# Mutating a nanobody against NADH dehydrogenase [ubiquinone] 1 alpha subcomplex assembly factor 3

The target, from Hyphomicrobiales, possibly a single domain of the protein: MADPASAPFLPRQVPIEGYSERFFHFAGMSHAGSILALPSGIRPWSVETFAQLTTSALAPILAEAKALDLLFIGTGRDPAHLPDLQKQALRAAGLRFELMPTPSATATYNVLLGEGRRVAAALIAY

The starting nanobody, numbered sequentially along its chain: DVQLVESGGGLVQPGGSLRLSCAASESLFGIYLAAWYRQGPGEQRELVAVIFRSGFKDYADSVKGRFTISRDNAKNMVYLLMSNLRPEDTAVYYCNRNRDSPWGQGTQVTVSS

Every structure and outcome here is a computed prediction, and none rests on a binding measurement.

## 1. What do Ser54Val and Asn98Leu do to the starting nanobody?

The modelled interface deteriorates sharply, with no reliable pose. In the starting design, Ser54 in CDR2 hydrogen-bonds to the target's Glu98, while Asn98 in CDR3 rests against the target's Ala107. Valine cannot make that side-chain bond, which may matter, but the two mutations cannot be judged separately. The starting design remains the incumbent.

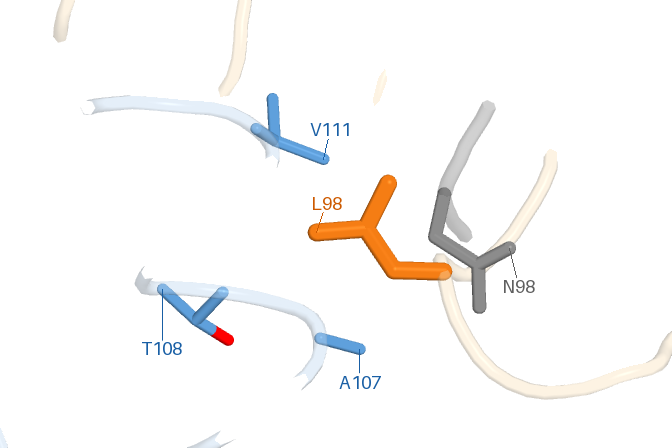
Asn98Leu near Ala107, Thr108 and Val111, with the old side chain gray, the new one orange and target residues blue. Here and below, any dashes link polar atoms that lie close in one sampled model; only those that persist from model to model count as bonds in the text.

## 2. How do Leu33Met and Arg99Val fare?

The pair is predicted to strengthen binding and becomes the incumbent. In CDR1, Leu33 lay against the target's Val111, whereas Met33 meets Thr108 on the same helix. In CDR3, Arg99 gives up a salt bridge to the target's Glu115, and Val99 only grazes Ala107.

Meanwhile, the binder's Asn98 gains hydrogen bonds to the target's Thr108 and Ser104 backbone, and its Phe56 reaches Leu70. A closer fit along the helix may outweigh the lost charge pair.

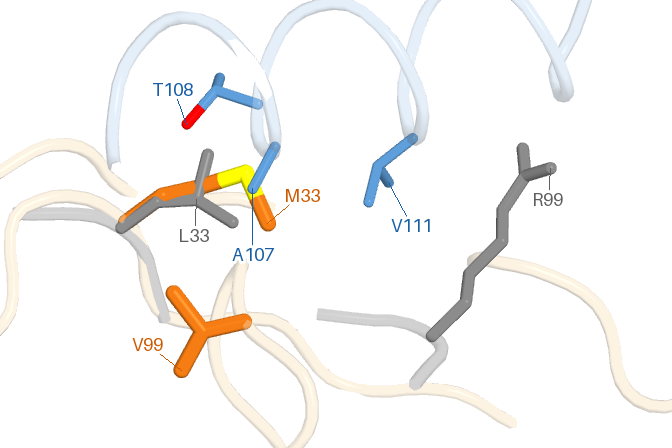
Arg99Val and Leu33Met near the target's Ala107, Thr108 and Val111, with the old binder laid onto the new pose.

## 3. What comes of Asp58Trp with Asn98Thr?

This variant is far less likely to bind, by the model, and is dropped without a credible pose. Tryptophan cannot replace the salt bridge from Asp58 in CDR2 to the target's Arg117. Threonine may also be too short for Asn98's hydrogen bonds to the helix. Either could be responsible.

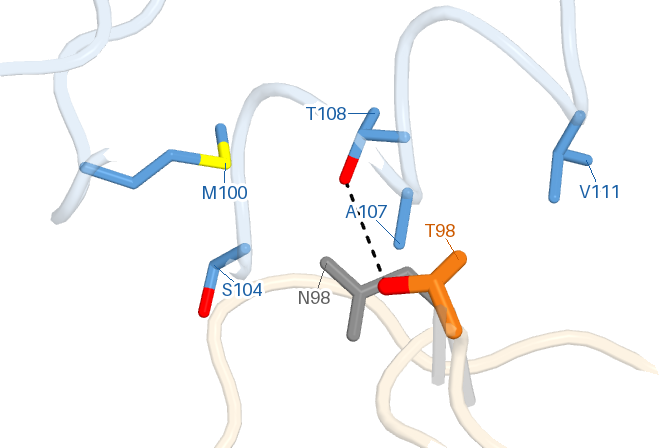
Asn98Thr beside the target's Met100, Ser104, Ala107, Thr108 and Val111.

## 4. What happens with Phe56Lys and Asp58Glu?

These CDR2 mutations are computed to be strongly unfavorable, so the incumbent stays. Phe56 lay against the target's Leu70 and Arg96, and Asp58 paired with Arg117, but the variant finds no dependable pose. Glutamate keeps the negative charge, whereas lysine brings a positive one near arginines, making repulsion a plausible but untested cause.

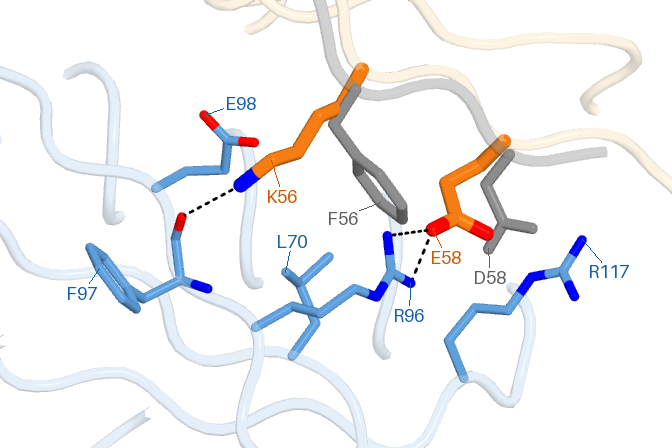
Phe56Lys and Asp58Glu with the target's Leu70, Arg96, Phe97, Glu98 and Arg117.

## 5. What does Phe56Met do alone?

The modelled interface improves, and Met56 is carried forward. Like phenylalanine, it contacts the target's Leu70 and Arg96, but its surroundings shift. The binder's Lys57 gains a backbone hydrogen bond to Arg96, Asp58 adds a salt bridge to that arginine, and framework residue Leu47 gains a backbone hydrogen bond to Glu115.

The binder's Phe52 loses touch with Leu70. Even so, a flexible hydrophobic chain at 56 seems to let CDR2 settle better against the target's strand.

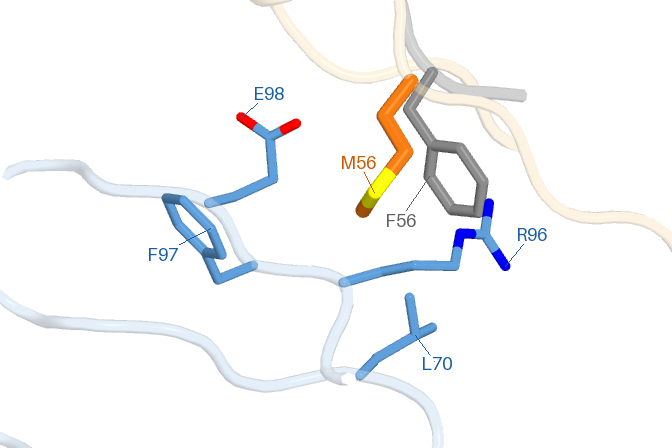
Phe56Met against the target's Leu70, Arg96, Phe97 and Glu98.

## 6. Where do Asn98Ser and Val99Arg lead?

They are predicted to weaken binding and are not kept. Asn98 hydrogen-bonded to the target's Ser104 and Thr108 and packed against the helix, but the shorter serine holds no lasting contact. Val99 had none by this stage, and Arg99 leans on the target's Val111 without recovering its salt bridge. That apparently fails to compensate.

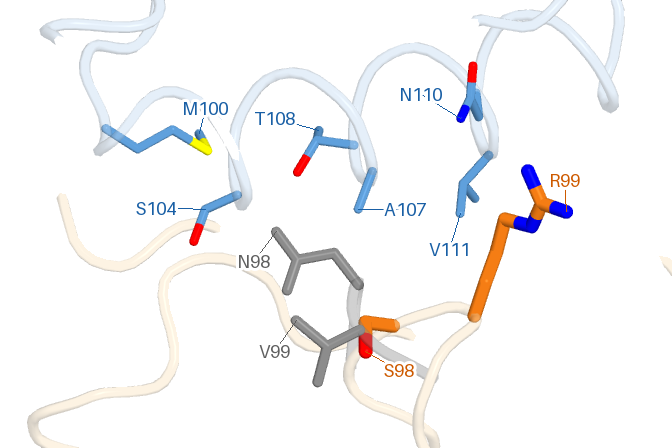
Asn98Ser and Val99Arg near the target's Met100, Ser104, Ala107, Thr108, Asn110 and Val111.

## 7. How does the model judge Met33Leu with Ala34Leu?

It finds binding much less likely, and the incumbent stands. Leu33 touches the target's Thr108 as methionine did, and neighboring CDR1 position 34 makes no stable target contact before or after. The visible damage is in CDR3, where Asn98 loses its hydrogen bonds and its packing against Thr108.

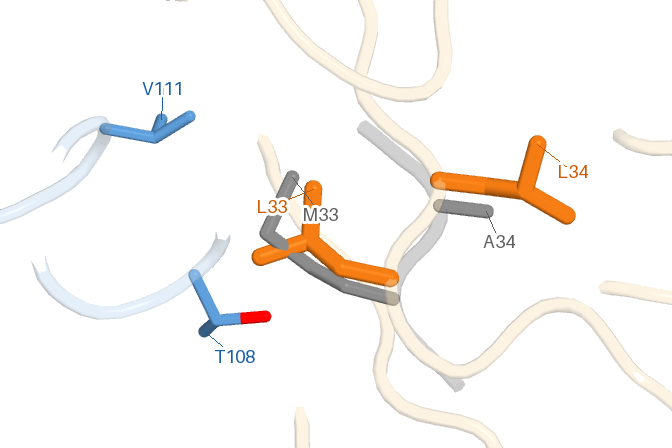
Met33Leu and Ala34Leu near the target's Thr108 and Val111.

## 8. What is the effect of Lys57Glu and Asp58Glu?

The combination is computed to be unfavorable and is set aside. Glu58 preserves the salt bridges to the target's Arg96 and Arg117 and also touches Leu70. Glu57, however, only brushes Arg96, and the backbone hydrogen bond that Lys57 made is gone. The loop may have shifted, so extra negative charge near these arginines is no guarantee of a better fit.

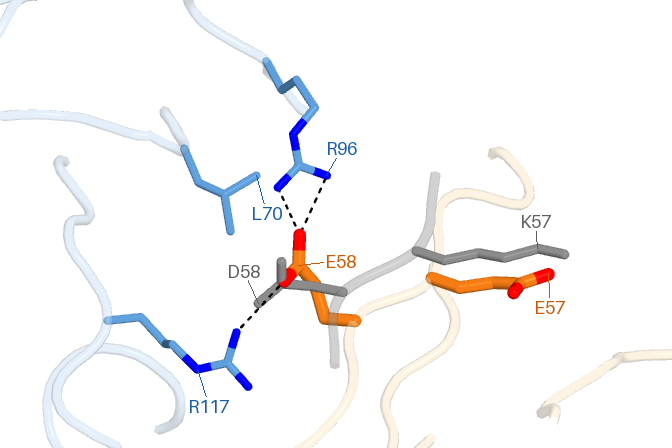
Asp58Glu and Lys57Glu facing the target's Leu70, Arg96 and Arg117.

## 9. What about Phe52Val with Asp58Glu?

Predicted binding weakens greatly, no trustworthy pose emerges, and neither mutation is kept. The ring of Phe52 in CDR2 covered the target's Phe72, Glu98 and Thr108, a span valine is too small to fill. Since Glu58 maintained Asp58's salt bridges in round 8, the missing ring is the likelier cause.

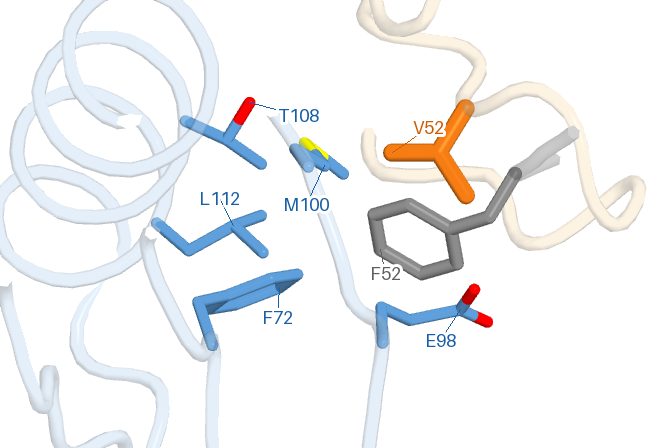
Phe52Val with the target's Phe72, Glu98, Met100, Thr108 and Leu112.

## 10. What does Met33Leu do by itself?

The modelled interface deteriorates badly, so Met33 stays. Leucine still meets the target's Thr108, but the binder's Asn98 loses its hydrogen bonds and its contact with Ala107. This mutation alone is therefore enough to produce a setback like that of round 7. Unbranched methionine may fit the helix in a way that leaves CDR3 better placed.

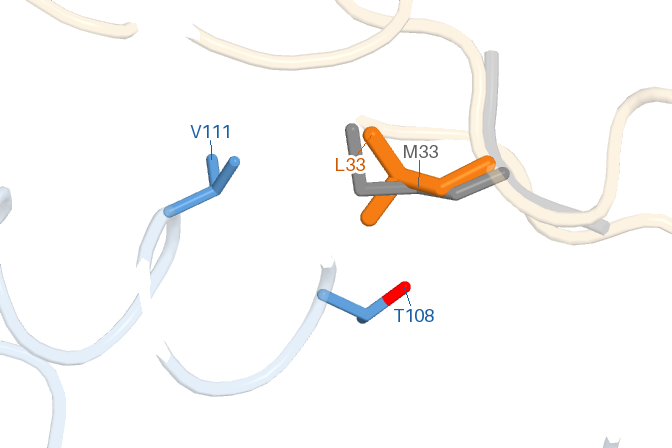
Met33Leu beside the target's Thr108 and Val111.

## 11. How does Asn98Tyr compare with the incumbent?

Predicted binding is essentially unchanged, and Asn98 is retained. Tyrosine gives up the hydrogen bonds to the target's Ser104 and Thr108, keeps the contact with Ala107 and adds Val111. Aromatic packing on the helix can apparently stand in for asparagine's polar contacts.

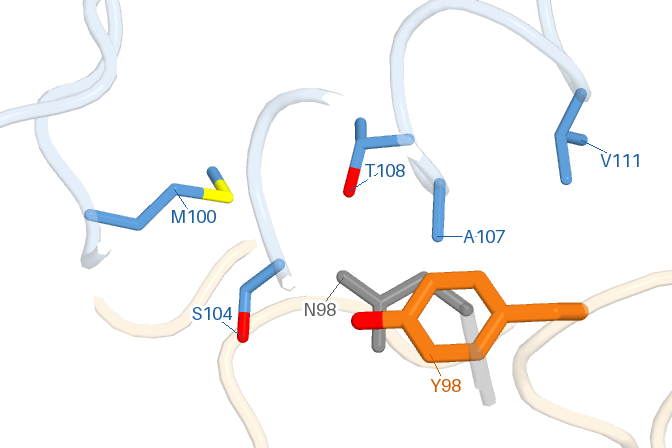
Asn98Tyr near the target's Met100, Ser104, Ala107, Thr108 and Val111.

## 12. What follows from Phe52Ala and Asn98Arg?

Together they are computed to be highly unfavorable, yield no convincing pose and are discarded. Alanine removes the ring that lay on the target's Phe72, Glu98 and Thr108. Arginine puts a long, charged chain where Asn98 met an uncharged stretch of helix. Both could plausibly hurt.

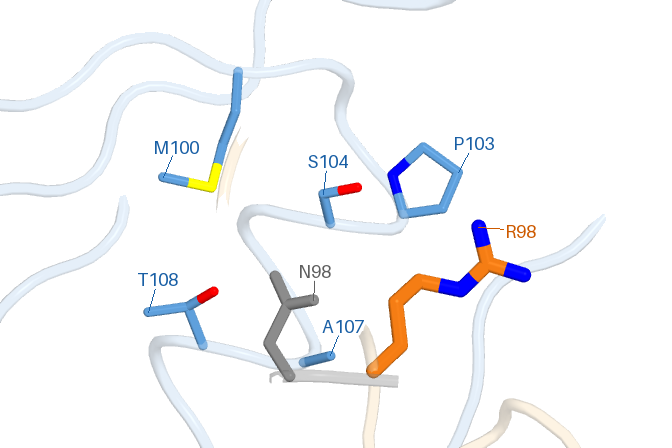
Asn98Arg with the target's Met100, Pro103, Ser104, Ala107 and Thr108.

## 13. How do Lys57Pro and Asp100Lys turn out?

This variant is more likely to bind, by the model, and takes over as the incumbent. Pro57 keeps the backbone hydrogen bond to the target's Arg96, while CDR3 position 100 has no persistent target contact with either residue. These contacts do not explain the gain. Proline may stiffen CDR2, but neither mutation is tested alone.

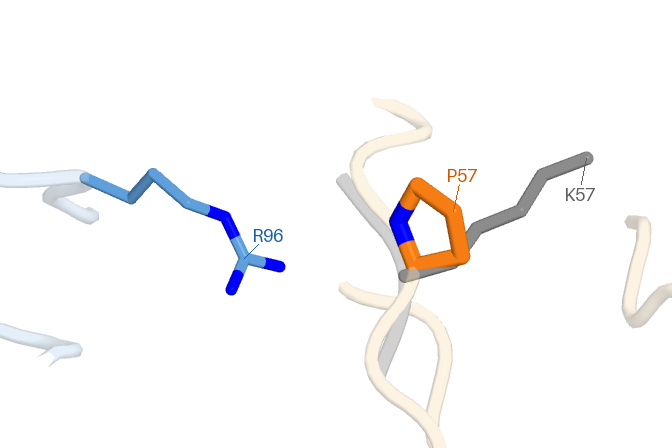
Lys57Pro next to the target's Arg96.

## 14. What do Ala34Leu and Val99Arg change?

The modelled interface deteriorates, and both are rejected. Position 34 still holds no target contact. Unlike Val99, Arg99 forms a salt bridge with the target's Glu115, but the binder's Asn98 loses its hydrogen bond to Ser104 and its packing on Thr108. The charge pair seems not to repay a poorer fit along the helix, whichever mutation causes it.

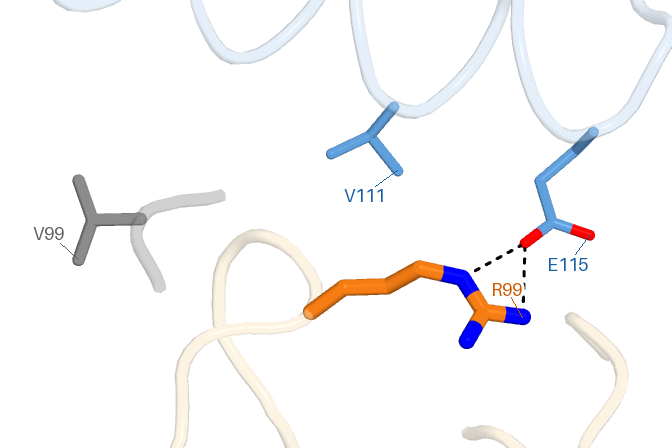
Val99Arg near the target's Val111 and Glu115, with the old binder laid onto the new pose.

## 15. How do Met33Leu and Ala34Leu fare on this incumbent?

They are predicted to weaken binding and are left behind. Met33 now spans the target's Thr108 and Val111, whereas Leu33 keeps only Thr108, and position 34 again makes no firm contact. The binder's Asn98 loses its hydrogen bonds and its contact with Ala107, supporting a link between position 33 and the seating of CDR3.

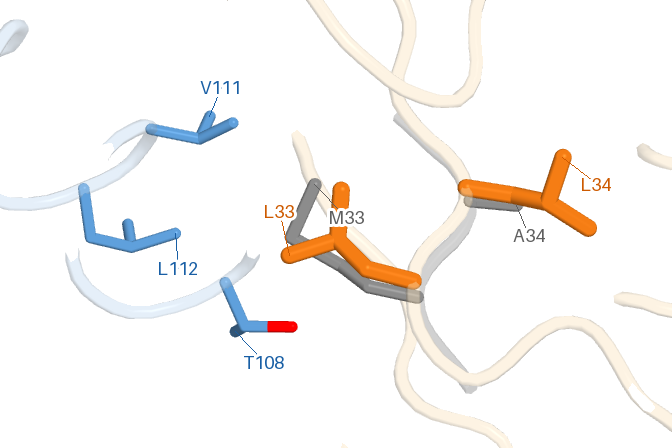
Met33Leu and Ala34Leu near the target's Thr108, Val111 and Leu112.

## 16. What results from Phe52Lys and Met56Asp?

Binding becomes far less likely in the model, which offers no reliable pose, and the incumbent holds. Phe52 was nestled against the target's Phe72, Glu98 and Leu112, and Met56 lay along Arg96 and Glu98. Although Glu98 and Arg96 offer opposite charges to the new residues, this surface appears to prefer nonpolar packing.

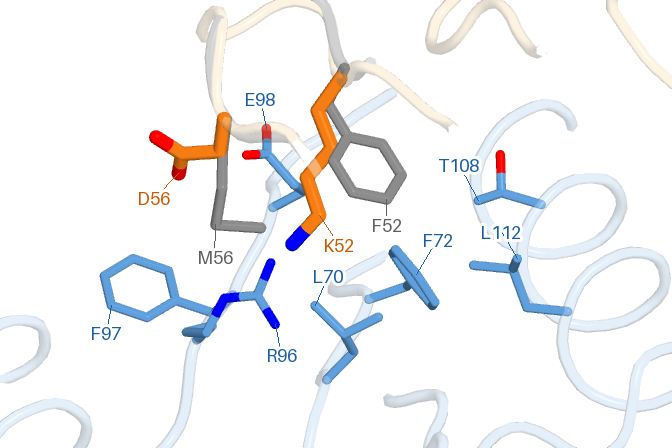
Phe52Lys and Met56Asp near the target's Leu70, Phe72, Arg96, Phe97, Glu98, Thr108 and Leu112, with the variant laid onto the earlier design's pose.

## What this target wants from a binder

The best design comes from round 13 and carries Leu33Met, Phe56Met, Lys57Pro, Arg99Val and Asp100Lys. It is far more likely to bind than the starting nanobody, by the model, and its interface is predicted with confidence.

Its sequence: DVQLVESGGGLVQPGGSLRLSCAASESLFGIYMAAWYRQGPGEQRELVAVIFRSGMPDYADSVKGRFTISRDNAKNMVYLLMSNLRPEDTAVYYCNRNVKSPWGQGTQVTVSS

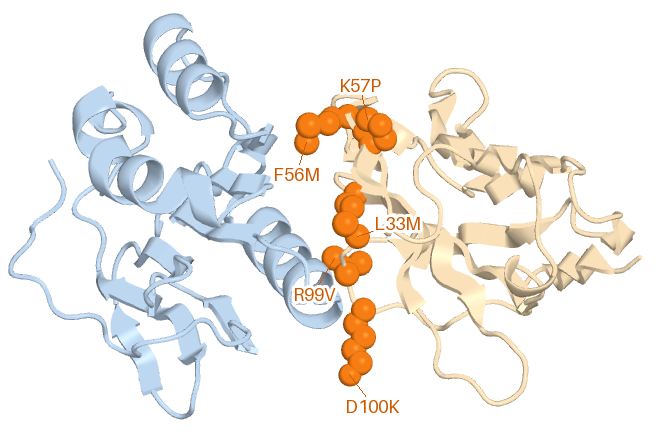
The final complex, with the target pale blue, the binder pale orange and side chains that differ from the start as orange spheres.

Along the target's helix, the predictions favor methionine at binder position 33, against Thr108 and Val111. At 98 they favor asparagine, hydrogen-bonding to Ser104 and Thr108, with tyrosine doing about as well. The binder's Tyr32 rests on Met100, Pro101 and Ser104, and its Leu47 meets Glu115, though neither is varied.

Across the target's strands and the neighboring Arg117 loop, CDR2 carries the interface. The favored arrangement has an aromatic ring at 52 against Phe72 and Leu112, a hydrogen-bonding serine at 54 for Glu98, and flexible methionine at 56. Position 57 holds Arg96 through its backbone, and aspartate at 58 pairs with Arg96 and Arg117. Only the preferences at 33 and 56 rest on single mutations that shift the outcome.

The clearest thing to avoid is leucine at 33. On the weaker evidence of paired mutations, the predictions also disfavor small or charged residues at 52, charge at 56, glutamate or tryptophan at 58, leucine at 34, and serine, threonine, leucine or arginine at 98. Restoring arginine at 99 brings no predicted gain in either pairing, even when its salt bridge returns.